Q: What are the two sequences?

A: The target is a transcriptional coactivator-like protein from Spirochaetia, possibly one domain of it: MGVIRDVDKGRGEVIRVEVSEYKGTKYLNLRVWYTDKDGEKKPTQKGIAIPPELYDEIKEAVIEAENEVKS

The starting design is a 94-residue minibinder: DELELDAAAANLHQWFQGLRDANISSLSDKELIDALEAFRDSADELASKYDRAVAASPGNKSLRKKRKSFLAEYPEQYKELSRKIGAERRKKAQ

Computed backbone of the complex, before any changes:
């Protein structure tokens, strides 16, 4: 389990897509991480954990949002 | 509902792991204290949500067990972060 992708947000920040386990369940995590003055990435409190039960619905919603987001 | 509380707890835990594992030597005293307070405040908020959920559904044994587990967990996580931050602050004071 680990980092799937860091999506560059600019200004030293990324949105980290990560799979982590909590109490036997694997969650899809989306979290903002920033790069400090020494080049080290640190987590922010801006994050969400998506349970596996909701994964397909979230995935479909993101796909459906494409035309609105990219207009 | 119970799925949303589980996800919130997982989110808080993943944030704890990130803070626990981060190199904090570059952070000021203010940044260190702010991080510790933000974690505590987020954990206290989730504890309140568990309290309300259990009160709204007192027969739900699973929910009561999850609340008990969370309340046992987060004080230890807070202590661990507090020790890490305290050690860094003492090192900087030398």
């Amino acid at each position: 389990m680990g980092v799937i992708r860091d999506v560059d947000k600019g200004r030293g920040e990324v949105i980290r897509v990560e799979v982590s386990e909590y109490k036997g369940t694997k969650y899809l995590n989306l979290r903002v991480w920033y790069t400090d003055k020494d080049g080290e990435k640190k987590p922010t409190q801006k994050g969400i954990a998506i349970p596996p039960e909701l994964y397909d619905e979230i995935k479909e919603a993101v796909i459906e949002a494409e035309n609105e987001v990219k207009s | 509902d119970e799925l949303e509380l589980d996800a919130a707890a997982a989110n808080l835990h993943q944030w704890f792991q990130g803070l626990r594992d981060a190199n904090i030597s570059s952070l000021s005293d203010k940044e260190l204290i702010d991080a510790l307070e933000a974690f505590r405040d987020s954990a206290d908020e989730l504890a309140s949500k568990y309290d309300r959920a259990v009160a709204a559904s007192p027969g739900n044994k699973s929910l009561r067990k999850k609340r008990k587990s969370f309340l046992a967990e987060y004080p230890e996580q807070y202590k661990e972060l507090s020790r890490k931050i305290g050690a860094e602050r003492r090192k900087k004071a030398q």

Q: Where do they meet?

A: Mostly on the target's strands and adjoining loops. The binder's first helix lies across target Y22, Y27, R31 and P43, its following loop reaches D36 and K42, and its third helix meets Y22 and K23. Structures and outcomes alike are computer predictions, not lab measurements.

Q: Taking the starting design as the baseline, what does E to D at position 73 do?

A: Predicted affinity is about the same, so the baseline stays. The shorter acid in the third helix keeps the salt bridge to target K23 but loses the hydrogen bond to Y22, which suggests that bond is dispensable.

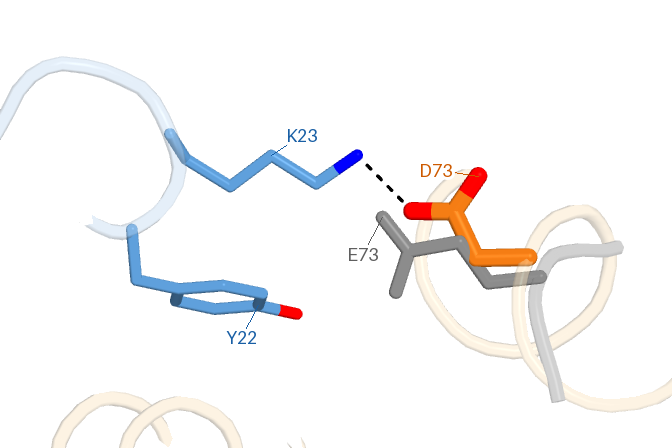
E to D at position 73 beside target Y22 and K23, with the old side chain gray, the new one orange and target residues blue. Here and below, any dashes link polar atoms that lie close in one sampled model; the text counts only contacts that most of the models share.

Q: What about G to S at position 18, S to I at 26 and E to M at 73?

A: Computed binding drops sharply, and no reliable complex emerges. Isoleucine cannot keep serine's hydrogen bond to target D36, nor methionine the salt bridge to K23, but no single change can be blamed.

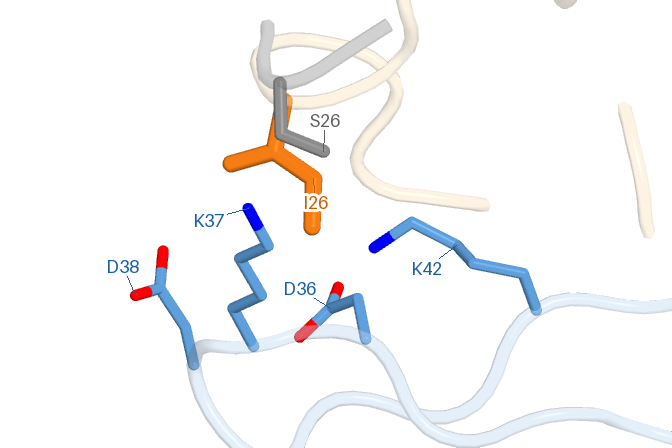
S to I at position 26, with target D36, K37, D38 and K42.

Q: And A to L at position 7, L to F at 19 and S to V at 42?

A: This design badly underperforms in silico. In the baseline, binder A7 rests on target P51 and binder L19 on P43. Larger groups may crowd those prolines, though the pose is too uncertain to tell.

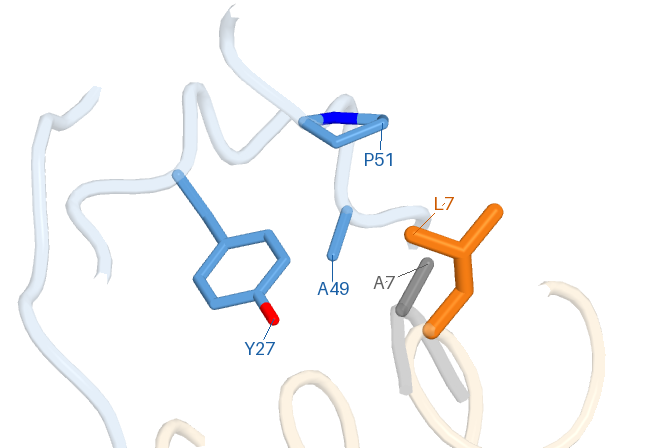
A to L at position 7, with target Y27, A49 and P51.

Q: How do A to R at position 7, Q to D at 14 and E to Q at 73 fare?

A: Predicted affinity is lower. Binder Q14 hydrogen-bonds to target E18 and R31; aspartate pairs with R31 but puts a negative charge beside E18, a plausible cost. The salt bridge to target K23 also becomes a hydrogen bond, and binder L3 loses its packing.

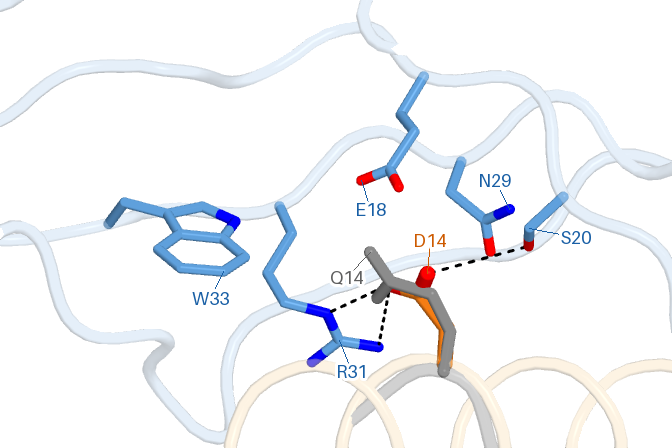
Q to D at position 14, with target E18, N29 and R31.

Q: What happens with A to T at position 35?

A: Computed binding goes up, and this becomes the baseline. Neither side chain at this second-helix position steadily touches the target. Binder S26 gains packing on target D36, and binder S42 a hydrogen bond to Q45, but both also appear in the first design without benefit, so contacts leave the gain unexplained.

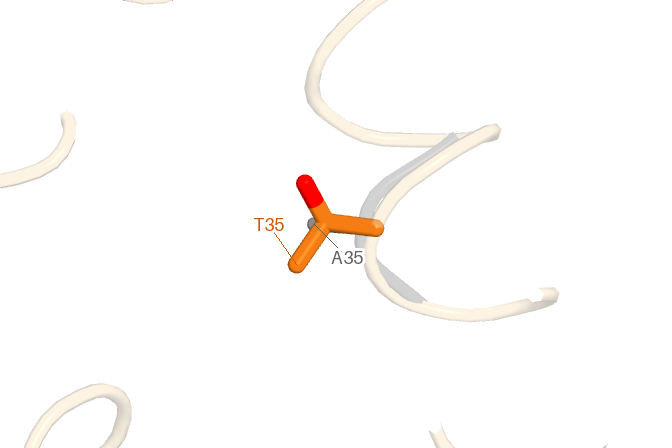
A to T at position 35, with no target residue near enough to draw.

Q: What of A to T at position 9, A to L at 10 and N to F at 23?

A: Predicted affinity is far lower, with no dependable pose. In the baseline both alanines lie against target Y22, and binder A10 also meets Y27, so added bulk may not fit. The loop change, beside target E40 and K42, could contribute too.

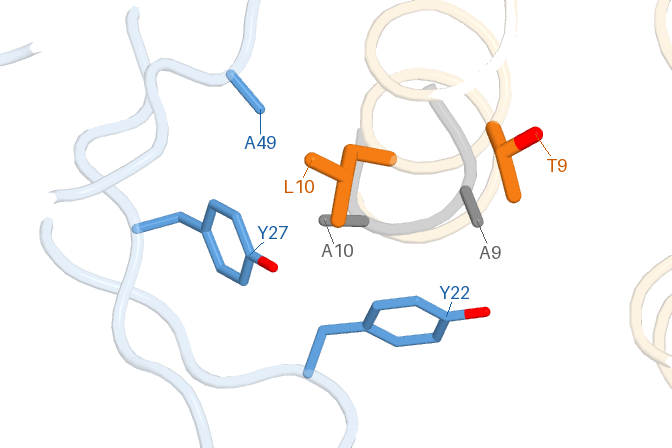
A to L at position 10 and A to T at 9, with target Y22, Y27 and A49.

Q: And N to L at position 11?

A: It underperforms the baseline in silico. The asparagine side chain hydrogen-bonds to target R31 and the backbone of G47. Leucine keeps the binder's backbone bond to R31 and lies against target G47, I48 and A49, but this packing apparently cannot replace the amide's bonds.

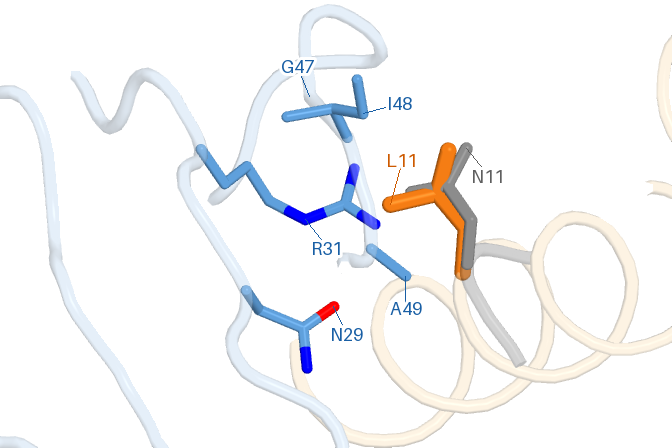
N to L at position 11, with target R31, G47, I48 and A49.

Q: What comes of L to W at position 3, D to W at 6 and A to V at 9?

A: Computed binding falls steeply. Binder L3 covers target P51, E53 and L54, whereas tryptophan there finds no stable contact. Binder W6 reaches target Y22 and K23, and binder V9 still meets Y22, but binder S69 loses its bond to K23. The lost contacts may outweigh the new ones.

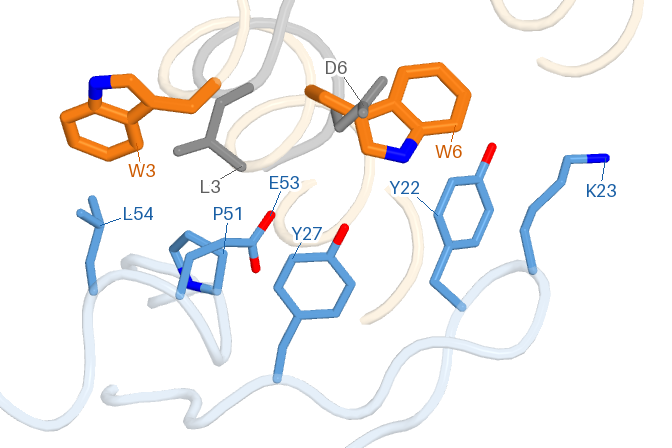
L to W at position 3 and D to W at 6, with target Y22, K23, P51, E53 and L54.

Q: How about G to V at position 18?

A: Predicted affinity goes down. Valine presses on target W33 and P43, which glycine only grazes, while binder Q14 loses packing on R31 and binder W15 on P43. The added bulk seems to displace its neighbours.

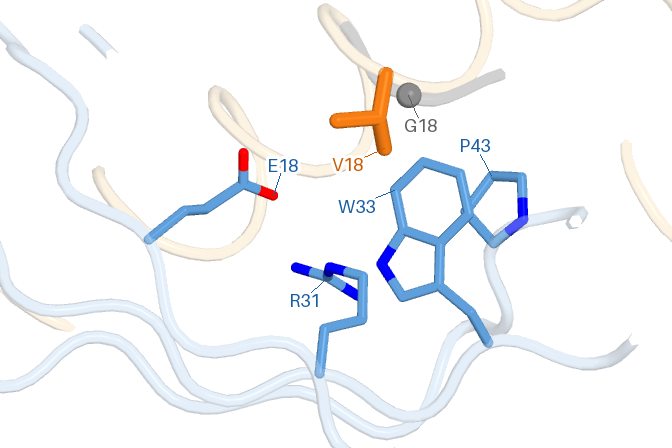
G to V at position 18, with target R31, W33 and P43.

Q: And L to R at position 3, I to L at 24 and S to K at 26?

A: The design underperforms in silico. Binder L24 gains packing on target K42, and binder K26 trades the hydrogen bond to D36 for a salt bridge to D38. Arginine, however, gives up leucine's contacts with target P51 and L54 and only brushes E53, a possible cause.

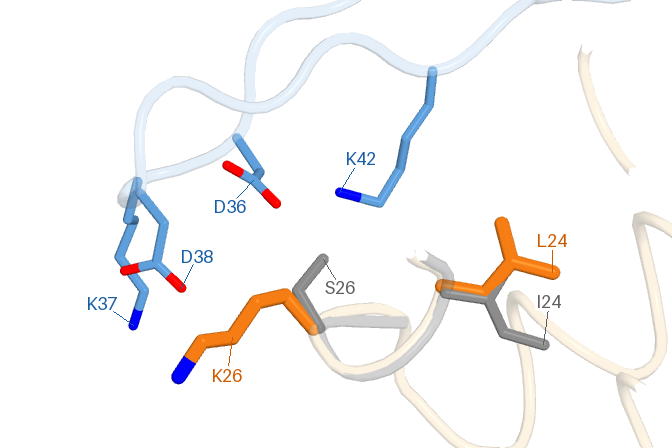
S to K at position 26 and I to L at 24, with target D36, D38 and K42.

Q: What does W to I at position 15 do?

A: Computed binding goes down a long way. The broad ring spans target R31, P43, T44 and Q45, while isoleucine reaches only R31 and Q45. Binder N11 also loses its bond to target G47, so tryptophan probably anchors this stretch of helix.

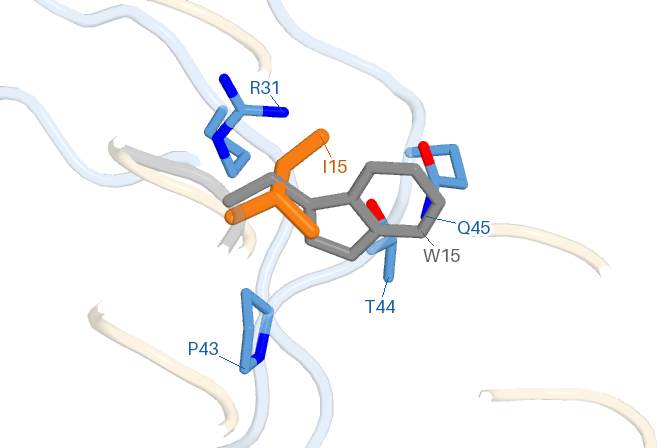
W to I at position 15, with target R31, P43, T44 and Q45.

Q: What about A to L at position 10 alone?

A: Predicted affinity is much lower, and no trustworthy pose forms. This change suffices by itself, suggesting that the space against target Y22 and Y27 holds a methyl group but not leucine.

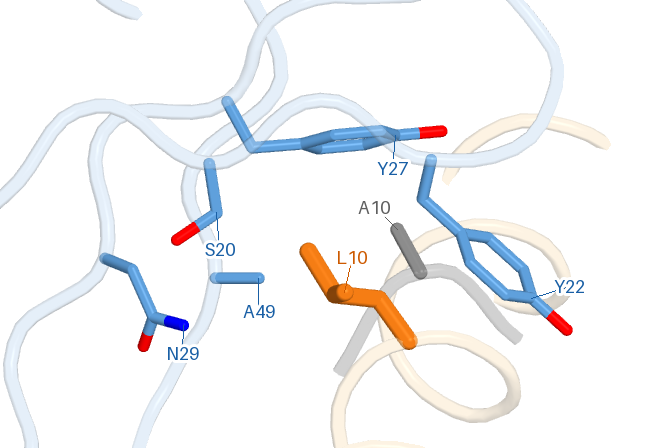
A to L at position 10, with target Y22, Y27 and N29.

Q: And I to V at position 24?

A: Computed binding holds steady, and the baseline stands. Both side chains merely skim target K42, so this loop residue likely contributes little.

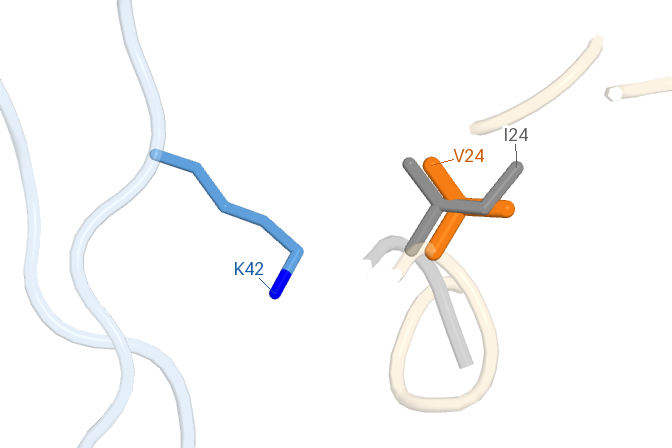
I to V at position 24, with target K42.

Q: How do A to M at position 10, G to W at 18 and E to Q at 73 turn out?

A: They underperform severely in silico, leaving the pose unresolved. Two changes enlarge positions that already seem cramped, against target Y22 and near W33, and the third removes the charge facing K23. Their effects cannot be separated.

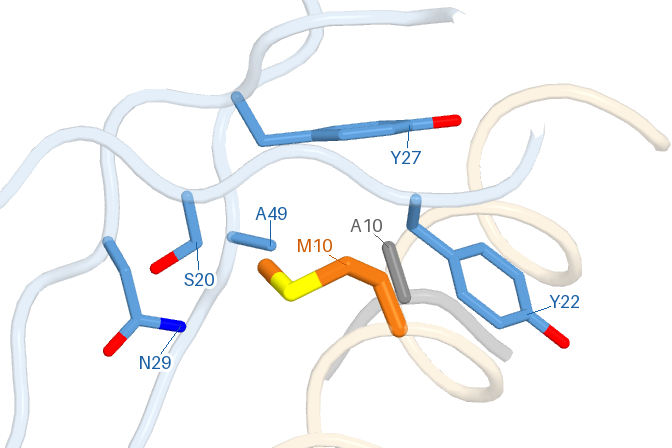
A to M at position 10, with target Y22, Y27 and N29.

Q: What about L to W at position 27?

A: Predicted affinity is essentially unchanged, so the change is not kept. Tryptophan lies against target K42 as leucine does, though binder N23 loses its backbone bond to that lysine. This loop position appears to have spare room.

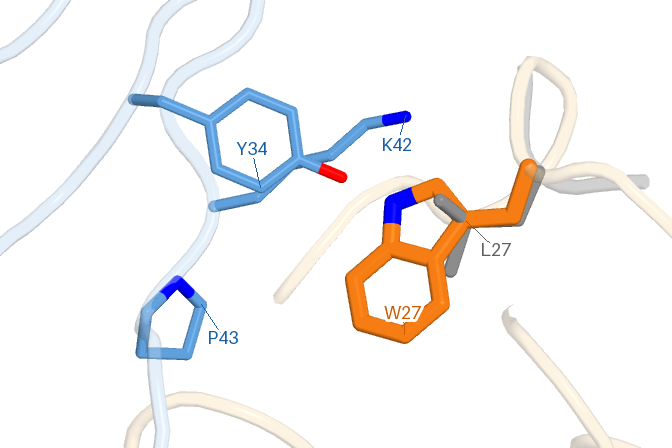
L to W at position 27, with target Y34, K42 and P43.

Q: And A to M at position 9, Q to V at 14 and A to L at 38?

A: Computed binding plunges, with no credible complex to inspect. Valine cannot make glutamine's hydrogen bonds to target E18 and R31, and the other changes add bulk near Y22 and Q45. Any of them might be responsible.

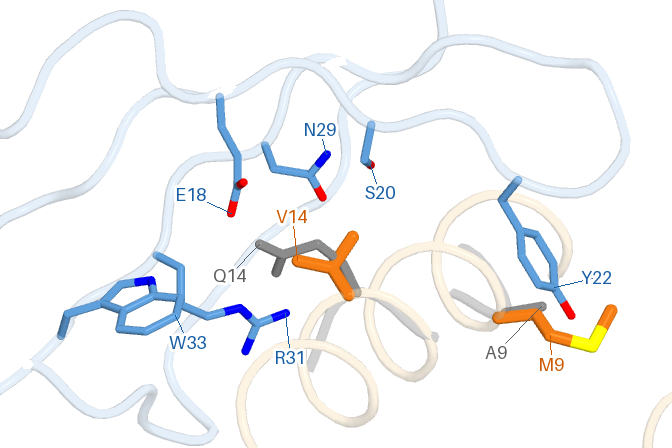
Q to V at position 14 and A to M at 9, with target E18, Y22 and R31.

Q: What happens with Q to N at position 14?

A: It outperforms the baseline in silico and replaces it. The shorter amide keeps the hydrogen bonds to target E18 and R31 and adds one to S20. Neutral and able both to donate and accept, it seems well matched to this patch of mixed charge.

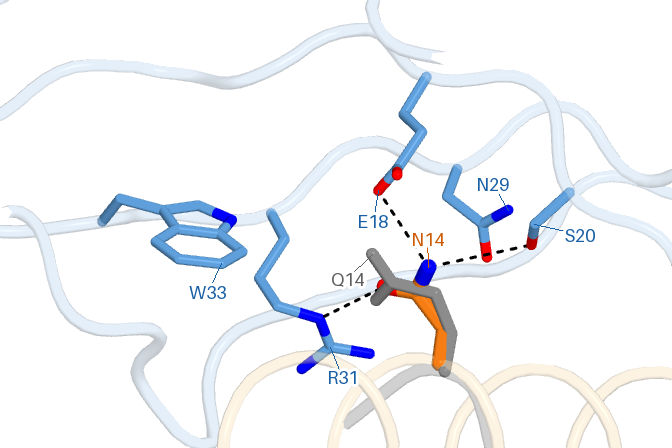
Q to N at position 14, with target E18, S20, N29 and R31.

Q: On this baseline, what does E to D at position 73 do?

A: Predicted affinity barely moves, and glutamate stays. Aspartate again lets go of target Y22 while holding the salt bridge to K23, so either acid appears adequate.

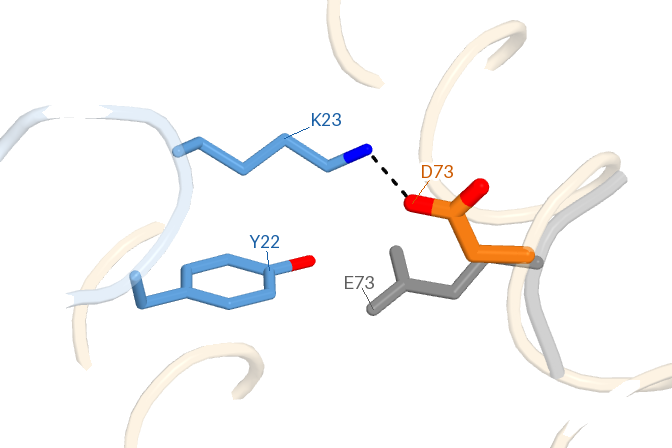
E to D at position 73, with target Y22 and K23.

Q: And A to V at position 22, S to N at 42 and F to Y at 70?

A: Predicted affinity is higher, and all three are kept. Where alanine makes only glancing contact, binder V22 nestles against target W33, K42 and P43. Binder N42 preserves the hydrogen bond to target Q45, and binder Y70 only grazes Y22 and K23. Valine's packing is a plausible reason, but no design isolates it.

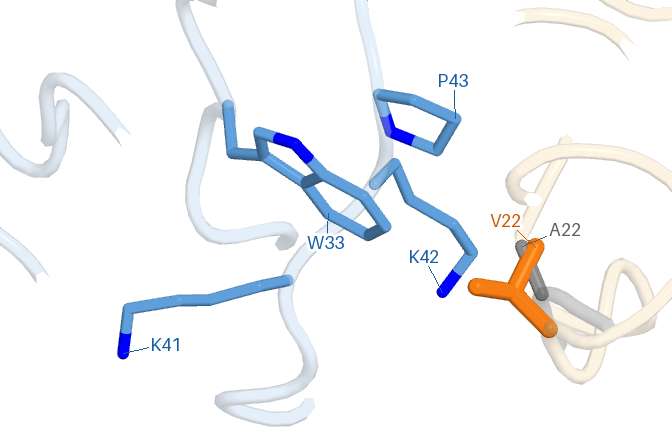
A to V at position 22, with target W33, K42 and P43.

Q: Which design is best overall?

A: That one, which far outperforms the start in silico and has a confidently predicted interface. It carries N14, V22, T35, N42 and Y70: DELELDAAAANLHNWFQGLRDVNISSLSDKELIDTLEAFRDNADELASKYDRAVAASPGNKSLRKKRKSYLAEYPEQYKELSRKIGAERRKKAQ

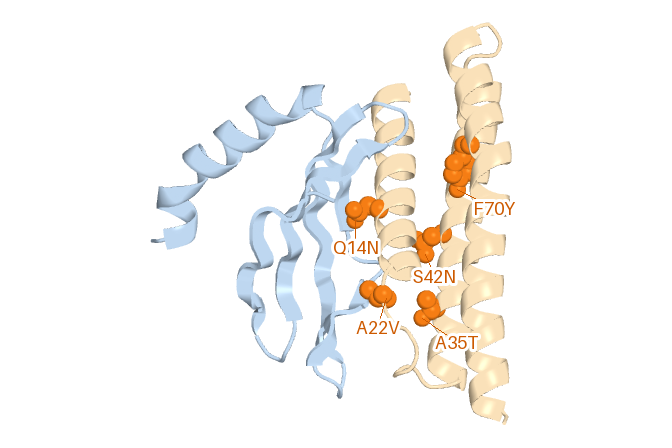
The final complex, with the target pale blue, the binder pale orange and side chains differing from the start as orange spheres.

Q: What does this target want from a binder?

A: The predictions favor an interface carried by the first helix: tryptophan at 15 across target R31 and P43 to Q45, asparagine at 11 bonding to R31 and G47, and asparagine at 14 bonding to E18, S20 and R31. They favor alanine at 10 against the target's tyrosines and glycine at 18 near W33. With less certainty, they support leucine at 3 on target P51 and L54, valine at 22 against W33, and an acid at 73 facing K23. Threonine at 35 helps computed binding for unclear reasons. They argue against bulk at 10 or 18, a smaller side chain at 15, and replacing the amide at 11, or probably at 14, with a hydrophobic group.